User: How can a nanobody hold a surface that mixes greasy side chains, charges of both signs and the exposed backbone of a strand? My target is glycine cleavage system protein H from Bacilli.

Target sequence: MRKLANYLWVEQNGDEFTFIMTPELQDDIGTVGYVEFITKEGDQVEENQAILNLEASKTVLELQAPLAGTITAINKATEDAPEQLNSEKADESWVYKMTNVDQDAYDKLPEA

Starting nanobody: EVQLVESGGGLVQAGGSLRLSCVASGITELSRIMAWYRQPPGNERDWVATILSKDPNYADSVKGRFTVSRDNAKNTLYLQMNSLEPEDTATYYCWDVKREIWGQGTLVTVSS

The predicted pose of the binder on its target:
Amino acid sequence: MRKLANYLWVEQNGDEFTFIMTPELQDDIGTVGYVEFITKEGDQVEENQAILNLEASKTVLELQAPLAGTITAINKATEDAPEQLNSEKADESWVYKMTNVDQDAYDKLPEA
Amino acid sequence: EVQLVESGGGLVQAGGSLRLSCVASGITELSRIMAWYRQPPGNERDWVATILSKDPNYADSVKGRFTVSRDNAKNTLYLQMNSLEPEDTATYYCWDVKREIWGQGTLVTVSS
Repeated sequence: MRKLANYLWVEQNGDEFTFIMTPELQDDIGTVGYVEFITKEGDQVEENQAILNLEASKTVLELQAPLAGTITAINKATEDAPEQLNSEKADESWVYKMTNVDQDAYDKLPEA
Repeated sequence: EVQLVESGGGLVQAGGSLRLSCVASGITELSRIMAWYRQPPGNERDWVATILSKDPNYADSVKGRFTVSRDNAKNTLYLQMNSLEPEDTATYYCWDVKREIWGQGTLVTVSS
């Protein structure tokens, strides 16, 4: 099941939530040329807390957490290969994963 | 035809404030990602701020002094500029990221 939050897809697998670039965000910002994560595995983040900075051909954008939780992974490879965030493949265009997400908050998100 | 028109620029002394407006016409709603850029005299355009829906982010040089916001009912993007410095002197442009449309610009001059 895939939900939508702040221009990202959100997928739940057990207690883990994966945040993935949407085609709409990819099209709107253009080619991603620079990625810098502000967060790391283990960080506690609040709703609207900054996760990463990206620079794309059409704009500079800070992606913020649409849900609070604990970061369990970041897609570190995108710092060396930023264009992965433009991929159609979710195993390349995922951004970060987290746990300890409020299930009711997730359940209220619109389906993608 | 979509047009962006900035207003609110002018001459202000250092430490002062100005509020810029960018009114969109020819559309029913602003794009989800909108931005402000500025072009100092004799220089290239620099990124100032981006807003994704109502989640803003800012260039380091303006953080804490500038606030971007939007009023979707009026198809208007705002930039509140406080604690202005002479280095803020520039022509300010709004940018519709998805549509790739610039406004005409509004000149801000900050004198010491």

Advisor: It has to cover the nonpolar patches while giving any polar group it buries a partner. All structures and binding outcomes here are computed, not measured. Numbering runs sequentially along each chain, with no antibody scheme. Every substitution is in the binder, and each step is compared with the baseline, the best design so far.

User: If we swap threonine 50 to valine, leucine 52 to tyrosine and lysine 98 to valine, is the predicted hold any different?

Advisor: Yes, it is predicted to be far weaker, with no reliable pose. In CDR2, Thr50 hydrogen-bonds to the target's Thr59 and Val60 backbone, while Leu52 rests against the target's Tyr7 and Leu61. Lys98, in CDR3, meets the target's Asp28. The valines remove a hydroxyl and a charge, and tyrosine adds bulk; any could contribute.

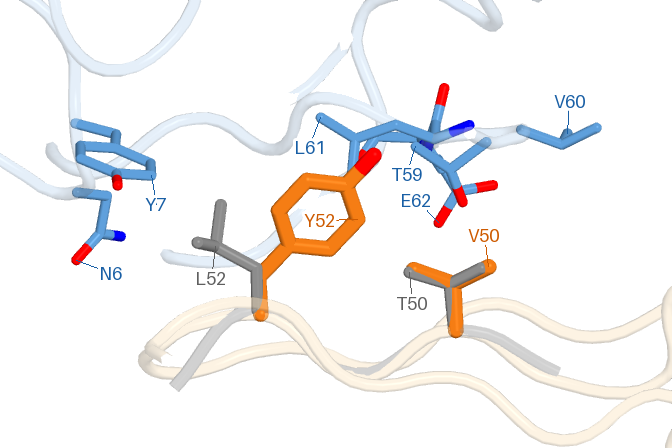
Leucine 52 to tyrosine and threonine 50 to valine, overlaid on the earlier pose near the target's Tyr7 and Thr59 to Glu62, with old side chains gray, new ones orange and target residues blue. Only one of the repeated predictions is pictured each time, with dashes for its possible hydrogen bonds; some don't hold up in repeat predictions, and the text doesn't count them.

User: Is predicted binding preserved with isoleucine 33 to methionine, proline 56 to threonine and glutamate 100 to serine?

Advisor: No, it falls sharply, and the docking becomes uncertain. Ile33 in CDR1 lies against the target's Tyr7, Pro56's backbone hydrogen-bonds to the target's Gln64, and Glu100 forms a salt bridge with the target's Lys58. Serine cannot supply that charge, and losing proline may loosen CDR2.

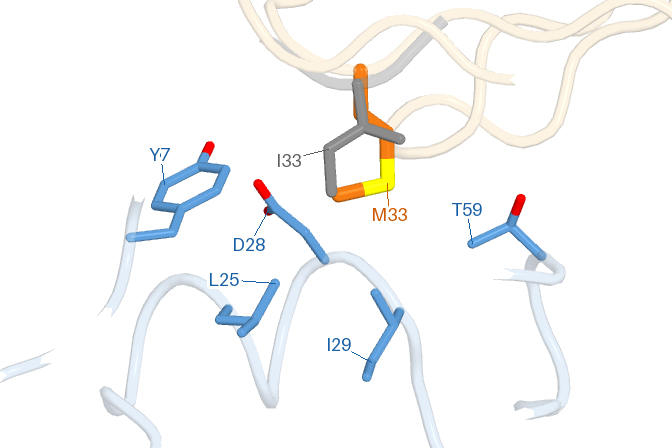
Isoleucine 33 to methionine, with the target's Tyr7, Leu25, Asp28 and Ile29.

User: Do isoleucine 33 to tyrosine and alanine 35 to glutamine make a weaker predicted binder?

Advisor: Yes, much weaker, with no trustworthy placement. Both CDR1 side chains grow: one beside the target's Tyr7, the other where Ala35 only grazes the target's Thr59. Crowding is a plausible cause.

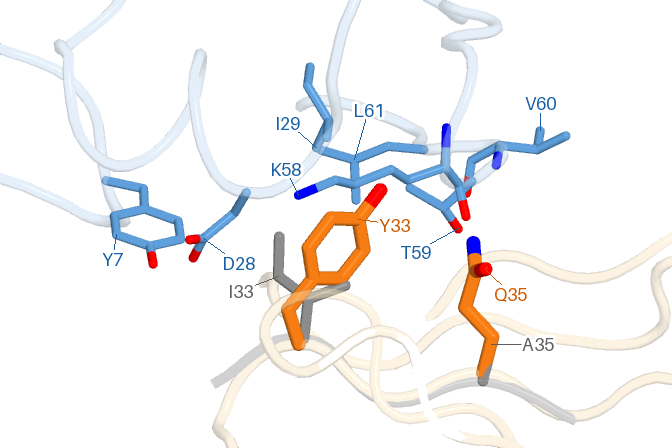
Isoleucine 33 to tyrosine and alanine 35 to glutamine, overlaid on the earlier pose near the target's Tyr7 and Thr59.

User: With threonine 50 to aspartate and glutamate 100 to aspartate, would the modelled grip loosen?

Advisor: Yes, greatly, and the model finds no convincing complex. Aspartate at 50 cannot donate a hydrogen bond as threonine does, and may bury a charge against the target's strand. At 100 it keeps the charge but may fall short of the target's Lys58.

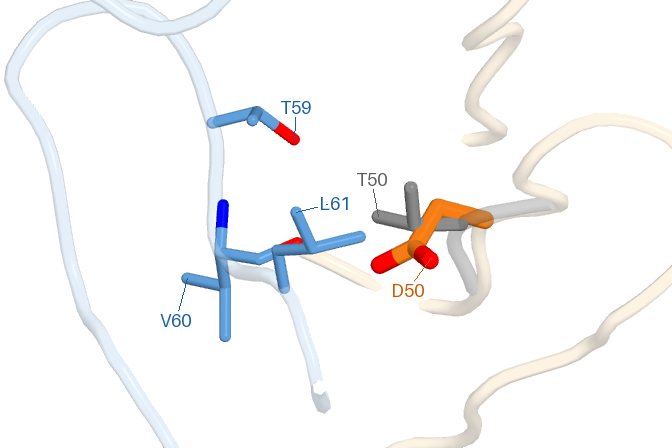
Threonine 50 to aspartate, overlaid on the earlier pose beside the target's Thr59, Val60 and Leu61.

User: Is a variant with alanine 35 to valine, asparagine 57 to leucine and valine 97 to leucine predicted to bind worse than the baseline?

Advisor: Yes, far worse, leaving the pose unresolved. Asn57 in CDR2 contacts the target's Leu61 and Glu62; Val97 in CDR3 fits against the target's Lys58 and Thr59. All the replacements add hydrophobic surface, which helps only where there is room for it.

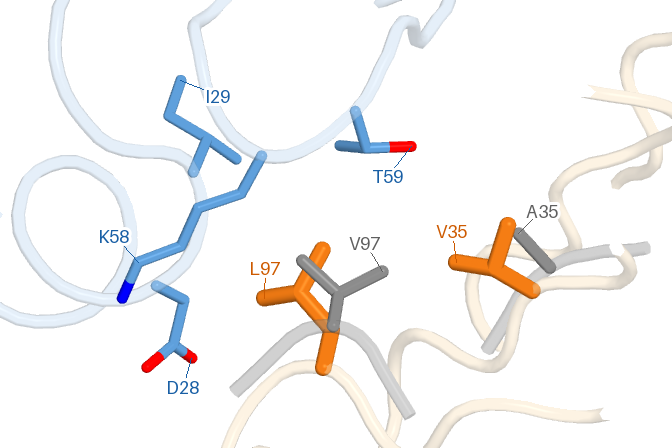
Valine 97 to leucine and alanine 35 to valine, with the target's Asp28, Ile29, Lys58 and Thr59.

User: What do isoleucine 33 to tryptophan and asparagine 57 to valine do to predicted affinity?

Advisor: They lower it steeply, and no dependable arrangement emerges. Tryptophan may be too big for the space beside the target's Tyr7, while valine puts a branched, nonpolar side chain next to the target's Glu62.

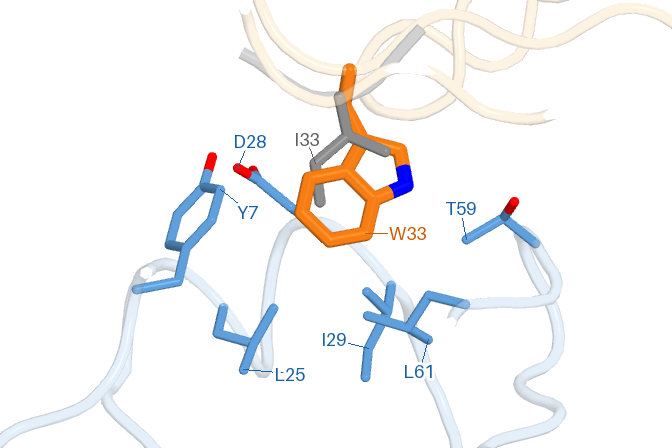
Isoleucine 33 to tryptophan, with the target's Tyr7, Leu25, Asp28 and Ile29.

User: If we swap asparagine 57 to valine, valine 97 to tryptophan and lysine 98 to arginine, does the computed hold change?

Advisor: Yes, it is computed to weaken drastically, with the placement in doubt. Arginine keeps a positive charge near the target's Asp28, but tryptophan demands much more room by the target's Lys58 and Thr59. Valine at 57 recurs, again without being tested alone.

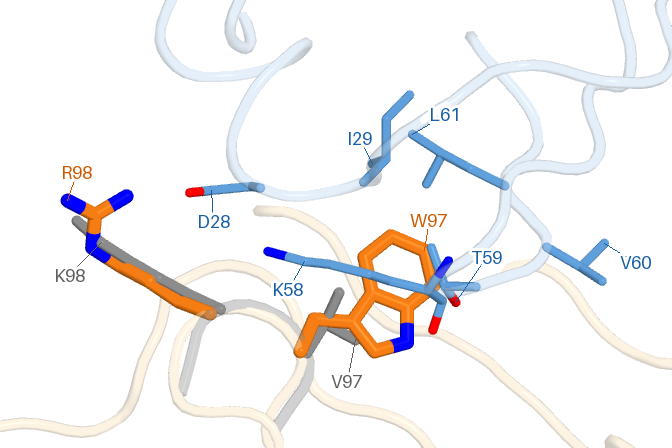
Valine 97 to tryptophan and lysine 98 to arginine, overlaid on the earlier pose near the target's Asp28, Lys58 and Thr59.

User: Does predicted binding survive arginine 32 to phenylalanine, leucine 52 to methionine and glutamate 100 to aspartate?

Advisor: No, it is greatly reduced, and the model cannot settle on a pose. Arg32 in CDR1 and Leu52 both lean on the target's Tyr7, so that contact is reshaped from two sides. The shorter acid may also strain the salt bridge to the target's Lys58.

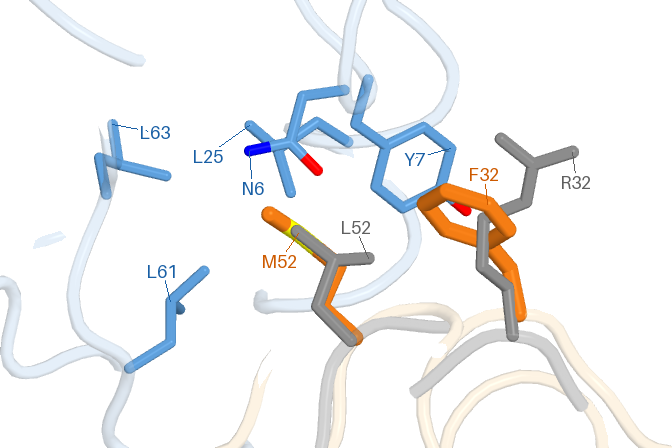
Leucine 52 to methionine and arginine 32 to phenylalanine, with the target's Asn6, Tyr7 and Leu61.

User: Would leucine 52 to asparagine, proline 56 to serine and valine 97 to threonine be expected to weaken the binder?

Advisor: Yes, severely in the prediction, and it docks differently. Residue 52 leaves the target's Tyr7 and Leu61 and just brushes its Glu24. Ser56 has no lasting contact, and Thr97 sits against the target's Asn6 instead of Lys58 and Thr59. Making these nonpolar positions polar together seems to remove what set the orientation.

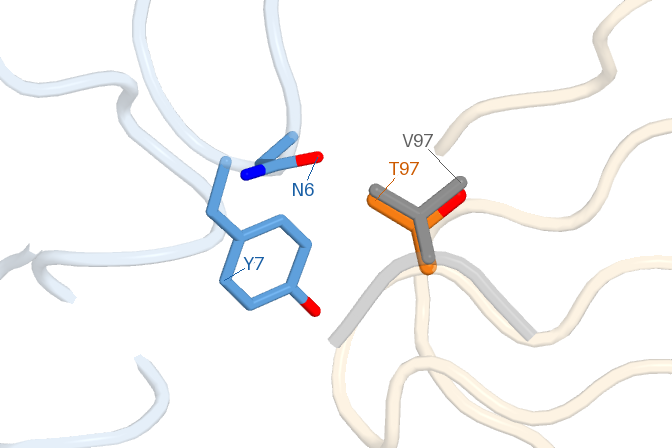
Valine 97 to threonine near the target's Asn6 and Tyr7, with the old binder overlaid on the new pose.

User: Would the predicted grip slip with arginine 32 to phenylalanine, isoleucine 33 to valine and glutamate 100 to glutamine?

Advisor: Yes, by a wide margin, and no credible pose remains. Both CDR1 substitutions alter the fit against the target's Tyr7. Glutamine keeps glutamate's length but lacks the charge to pair with the target's Lys58.

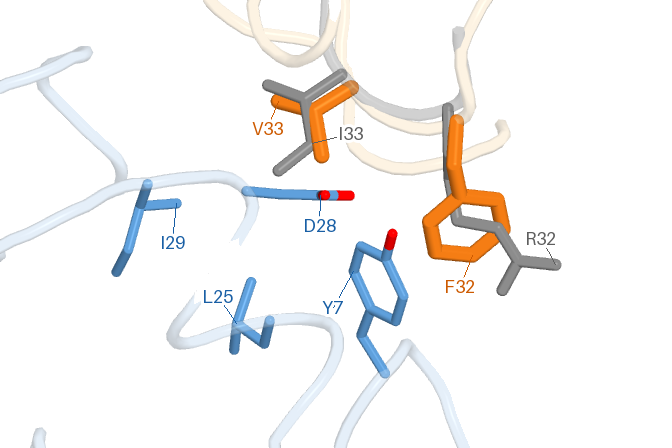
Isoleucine 33 to valine and arginine 32 to phenylalanine, with the target's Tyr7, Leu25, Asp28 and Ile29.

User: Is the variant with aspartate 55 to glutamate, lysine 98 to histidine and glutamate 100 to glutamine worse than the baseline in predicted binding?

Advisor: Yes, much worse, with an uncertain complex. Asp55 in CDR2 only skims the target's Asn6, Asn48 and Gln64, and glutamate extends that charge. Histidine is mostly neutral, so CDR3 probably loses its attraction to both Asp28 and Lys58 on the target.

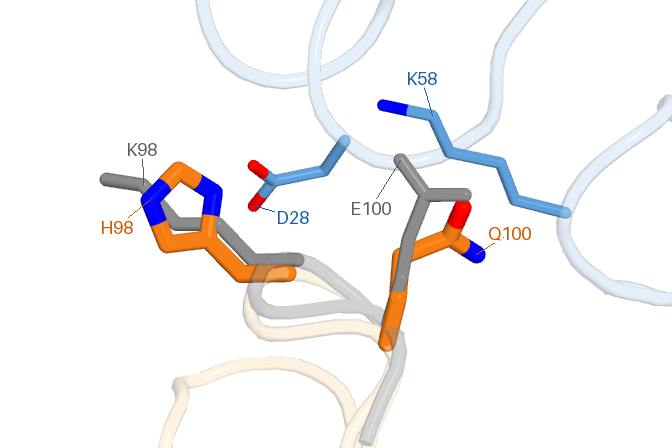
Lysine 98 to histidine and glutamate 100 to glutamine, with the target's Asp28 and Lys58.

User: How does computed affinity respond to leucine 52 to arginine, asparagine 57 to tyrosine and valine 97 to threonine?

Advisor: It drops heavily, and the binder has no well-defined position. Arginine brings a charge to the target's Tyr7 and Leu61, tyrosine adds bulk by its Glu62, and threonine makes the contact with its Lys58 and Thr59 more polar. Their effects cannot be separated.

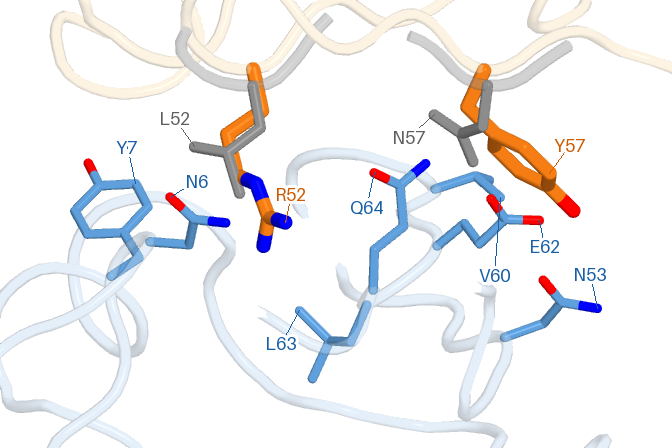
Asparagine 57 to tyrosine and leucine 52 to arginine, with the target's Tyr7, Val60, Glu62 and Gln64.

User: If we swap isoleucine 33 to tyrosine and valine 97 to serine, is the modelled hold any different?

Advisor: Yes, the modelled hold is far poorer and the pose unreliable. Tyrosine may crowd the target's Tyr7, while serine offers less nonpolar surface to its Lys58 and Thr59. So far, every variant that alters either compact, branched side chain fares badly, though always alongside other substitutions.

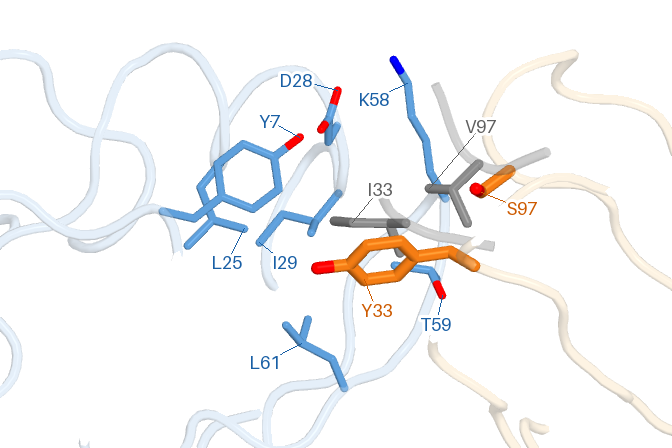
Isoleucine 33 to tyrosine and valine 97 to serine, with the target's Tyr7, Lys58 and Thr59.

User: Is predicted binding preserved with arginine 32 to lysine, lysine 54 to glycine and aspartate 55 to glutamine?

Advisor: Preserved and improved, so this becomes the baseline. Lys32 keeps the contact with the target's Tyr7, and residue 54 has no stable contact before or after. Gln55 turns aspartate's glancing touch into a hydrogen bond with the target's Asn48. That may help, as might glycine's freedom in the loop, but no substitution is isolated.

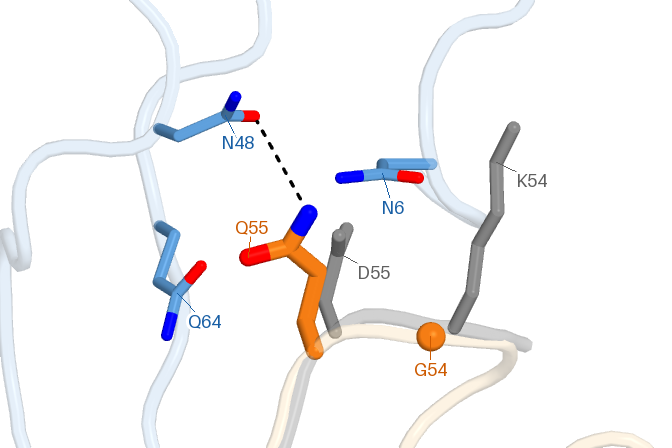
Aspartate 55 to glutamine and lysine 54 to glycine, with the target's Asn6, Asn48 and Gln64.

User: Does serine 53 to aspartate make a weaker predicted binder?

Advisor: Not weaker; it is predicted to be stronger, and it carries forward. Neither side chain at this CDR2 position stays in touch with the target, so contacts do not explain the gain. An effect on loop shape is only a guess.

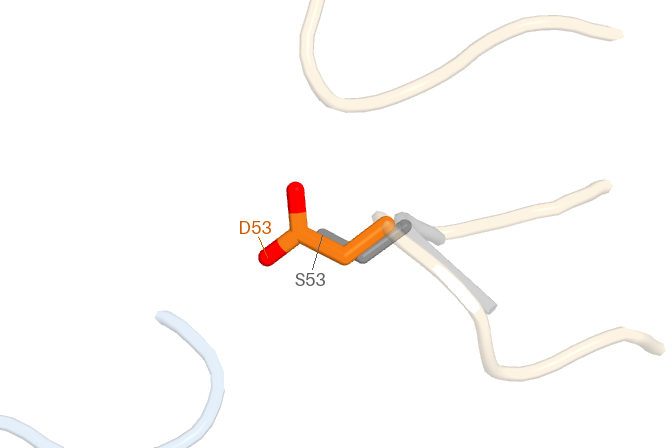
Serine 53 to aspartate, with no target residue close enough to be drawn.

User: With glutamine 55 to leucine and asparagine 57 to serine, would the predicted grip loosen?

Advisor: No, it is predicted to tighten, and both join the baseline. Gln55, by now hydrogen-bonded to the target's Asn6 and Asn48, gives way to a leucine that nestles against them, so those bonds appear dispensable. Asn57 touches only the target's Glu62 at this point; Ser57 also reaches Leu61 and hydrogen-bonds to the Glu62 backbone.

Elsewhere, the binder's framework Trp47 gains a hydrogen bond to the target's Val60 backbone, and framework Lys63 a salt bridge to the target's Glu62. The binder's Thr50 picks up contact with the target's Leu61 as Leu52 loses it. The smaller serine may let the binder settle along the strand, though leucine could share the credit.

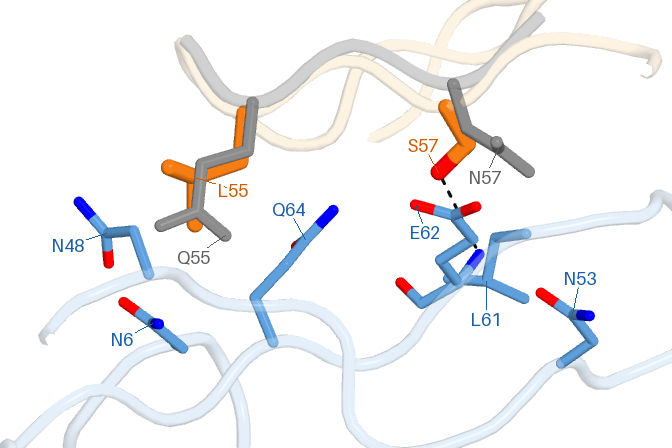
Glutamine 55 to leucine and asparagine 57 to serine, with the target's Asn6, Asn48, Leu61 and Glu62.

User: Is a variant with leucine 52 to tyrosine, serine 57 to threonine and lysine 98 to tryptophan predicted to bind worse than the baseline?

Advisor: Yes, far worse, so the baseline stays. Tyr52 extends beyond the target's Tyr7 to its Leu25, Leu61 and Asp28, hydrogen-bonding to the last. Thr57 keeps serine's contacts. But Trp98 only grazes the target's Asp28 and Lys58, giving up the salt bridge that Lys98 now makes with Asp28.

The binder's Lys32 gains a salt bridge to the target's Glu24, Ile33 shifts from the target's Tyr7 to Asp28, and Trp47 loses its hydrogen bond to the strand. The new contacts apparently do not make up for those displaced.

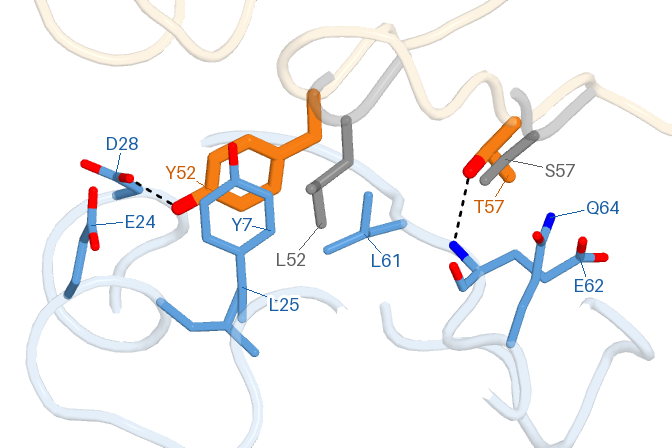
Leucine 52 to tyrosine and serine 57 to threonine, with the target's Tyr7, Leu25, Asp28, Leu61 and Glu62.

User: Which design comes out best, and what does this target want?

Advisor: The best carries Lys32, Asp53, Gly54, Leu55 and Ser57. It is predicted to bind far better than the start, with a confidently modelled interface.

Final sequence: EVQLVESGGGLVQAGGSLRLSCVASGITELSKIMAWYRQPPGNERDWVATILDGLPSYADSVKGRFTVSRDNAKNTLYLQMNSLEPEDTATYYCWDVKREIWGQGTLVTVSS

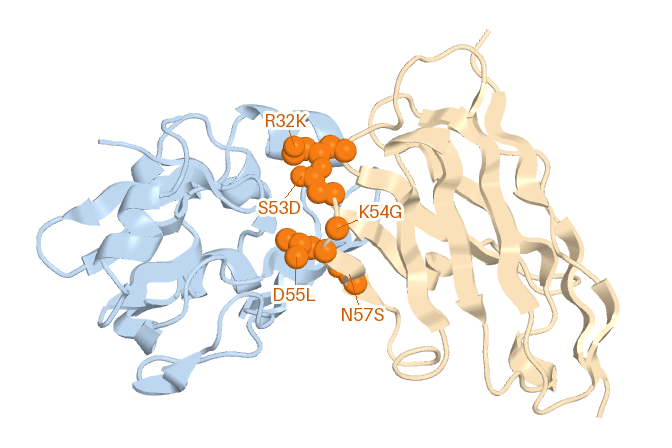
The final complex, with the target pale blue, the binder pale orange and side chains that differ from the start as orange spheres.

The predictions favor a binder that follows the target's backbone from Lys58 to Gln64, with hydrogen bonds from its own Trp95, Trp47, Thr50, Ser57 and the backbone of Pro56. They favor aliphatic surfaces around the target's Tyr7, supplied by Lys32, Ile33 and Leu52, and a compact Val97 against the target's Lys58 and Thr59. Charges are matched: the binder's Glu100, Lys98 and Lys63 pair with the target's Lys58, Asp28 and Glu62, respectively.

The room for improvement lies mainly in CDR2, with aspartate at 53, glycine at 54, leucine at 55 and a small polar residue at 57. The predictions disfavor variants that add bulk at 33, 35, 52 or 97, make 52 or 97 polar, or remove the hydroxyl at 50 or the charges at 98 and 100. Those warnings come from combined substitutions, so they mark risks without establishing any single cause.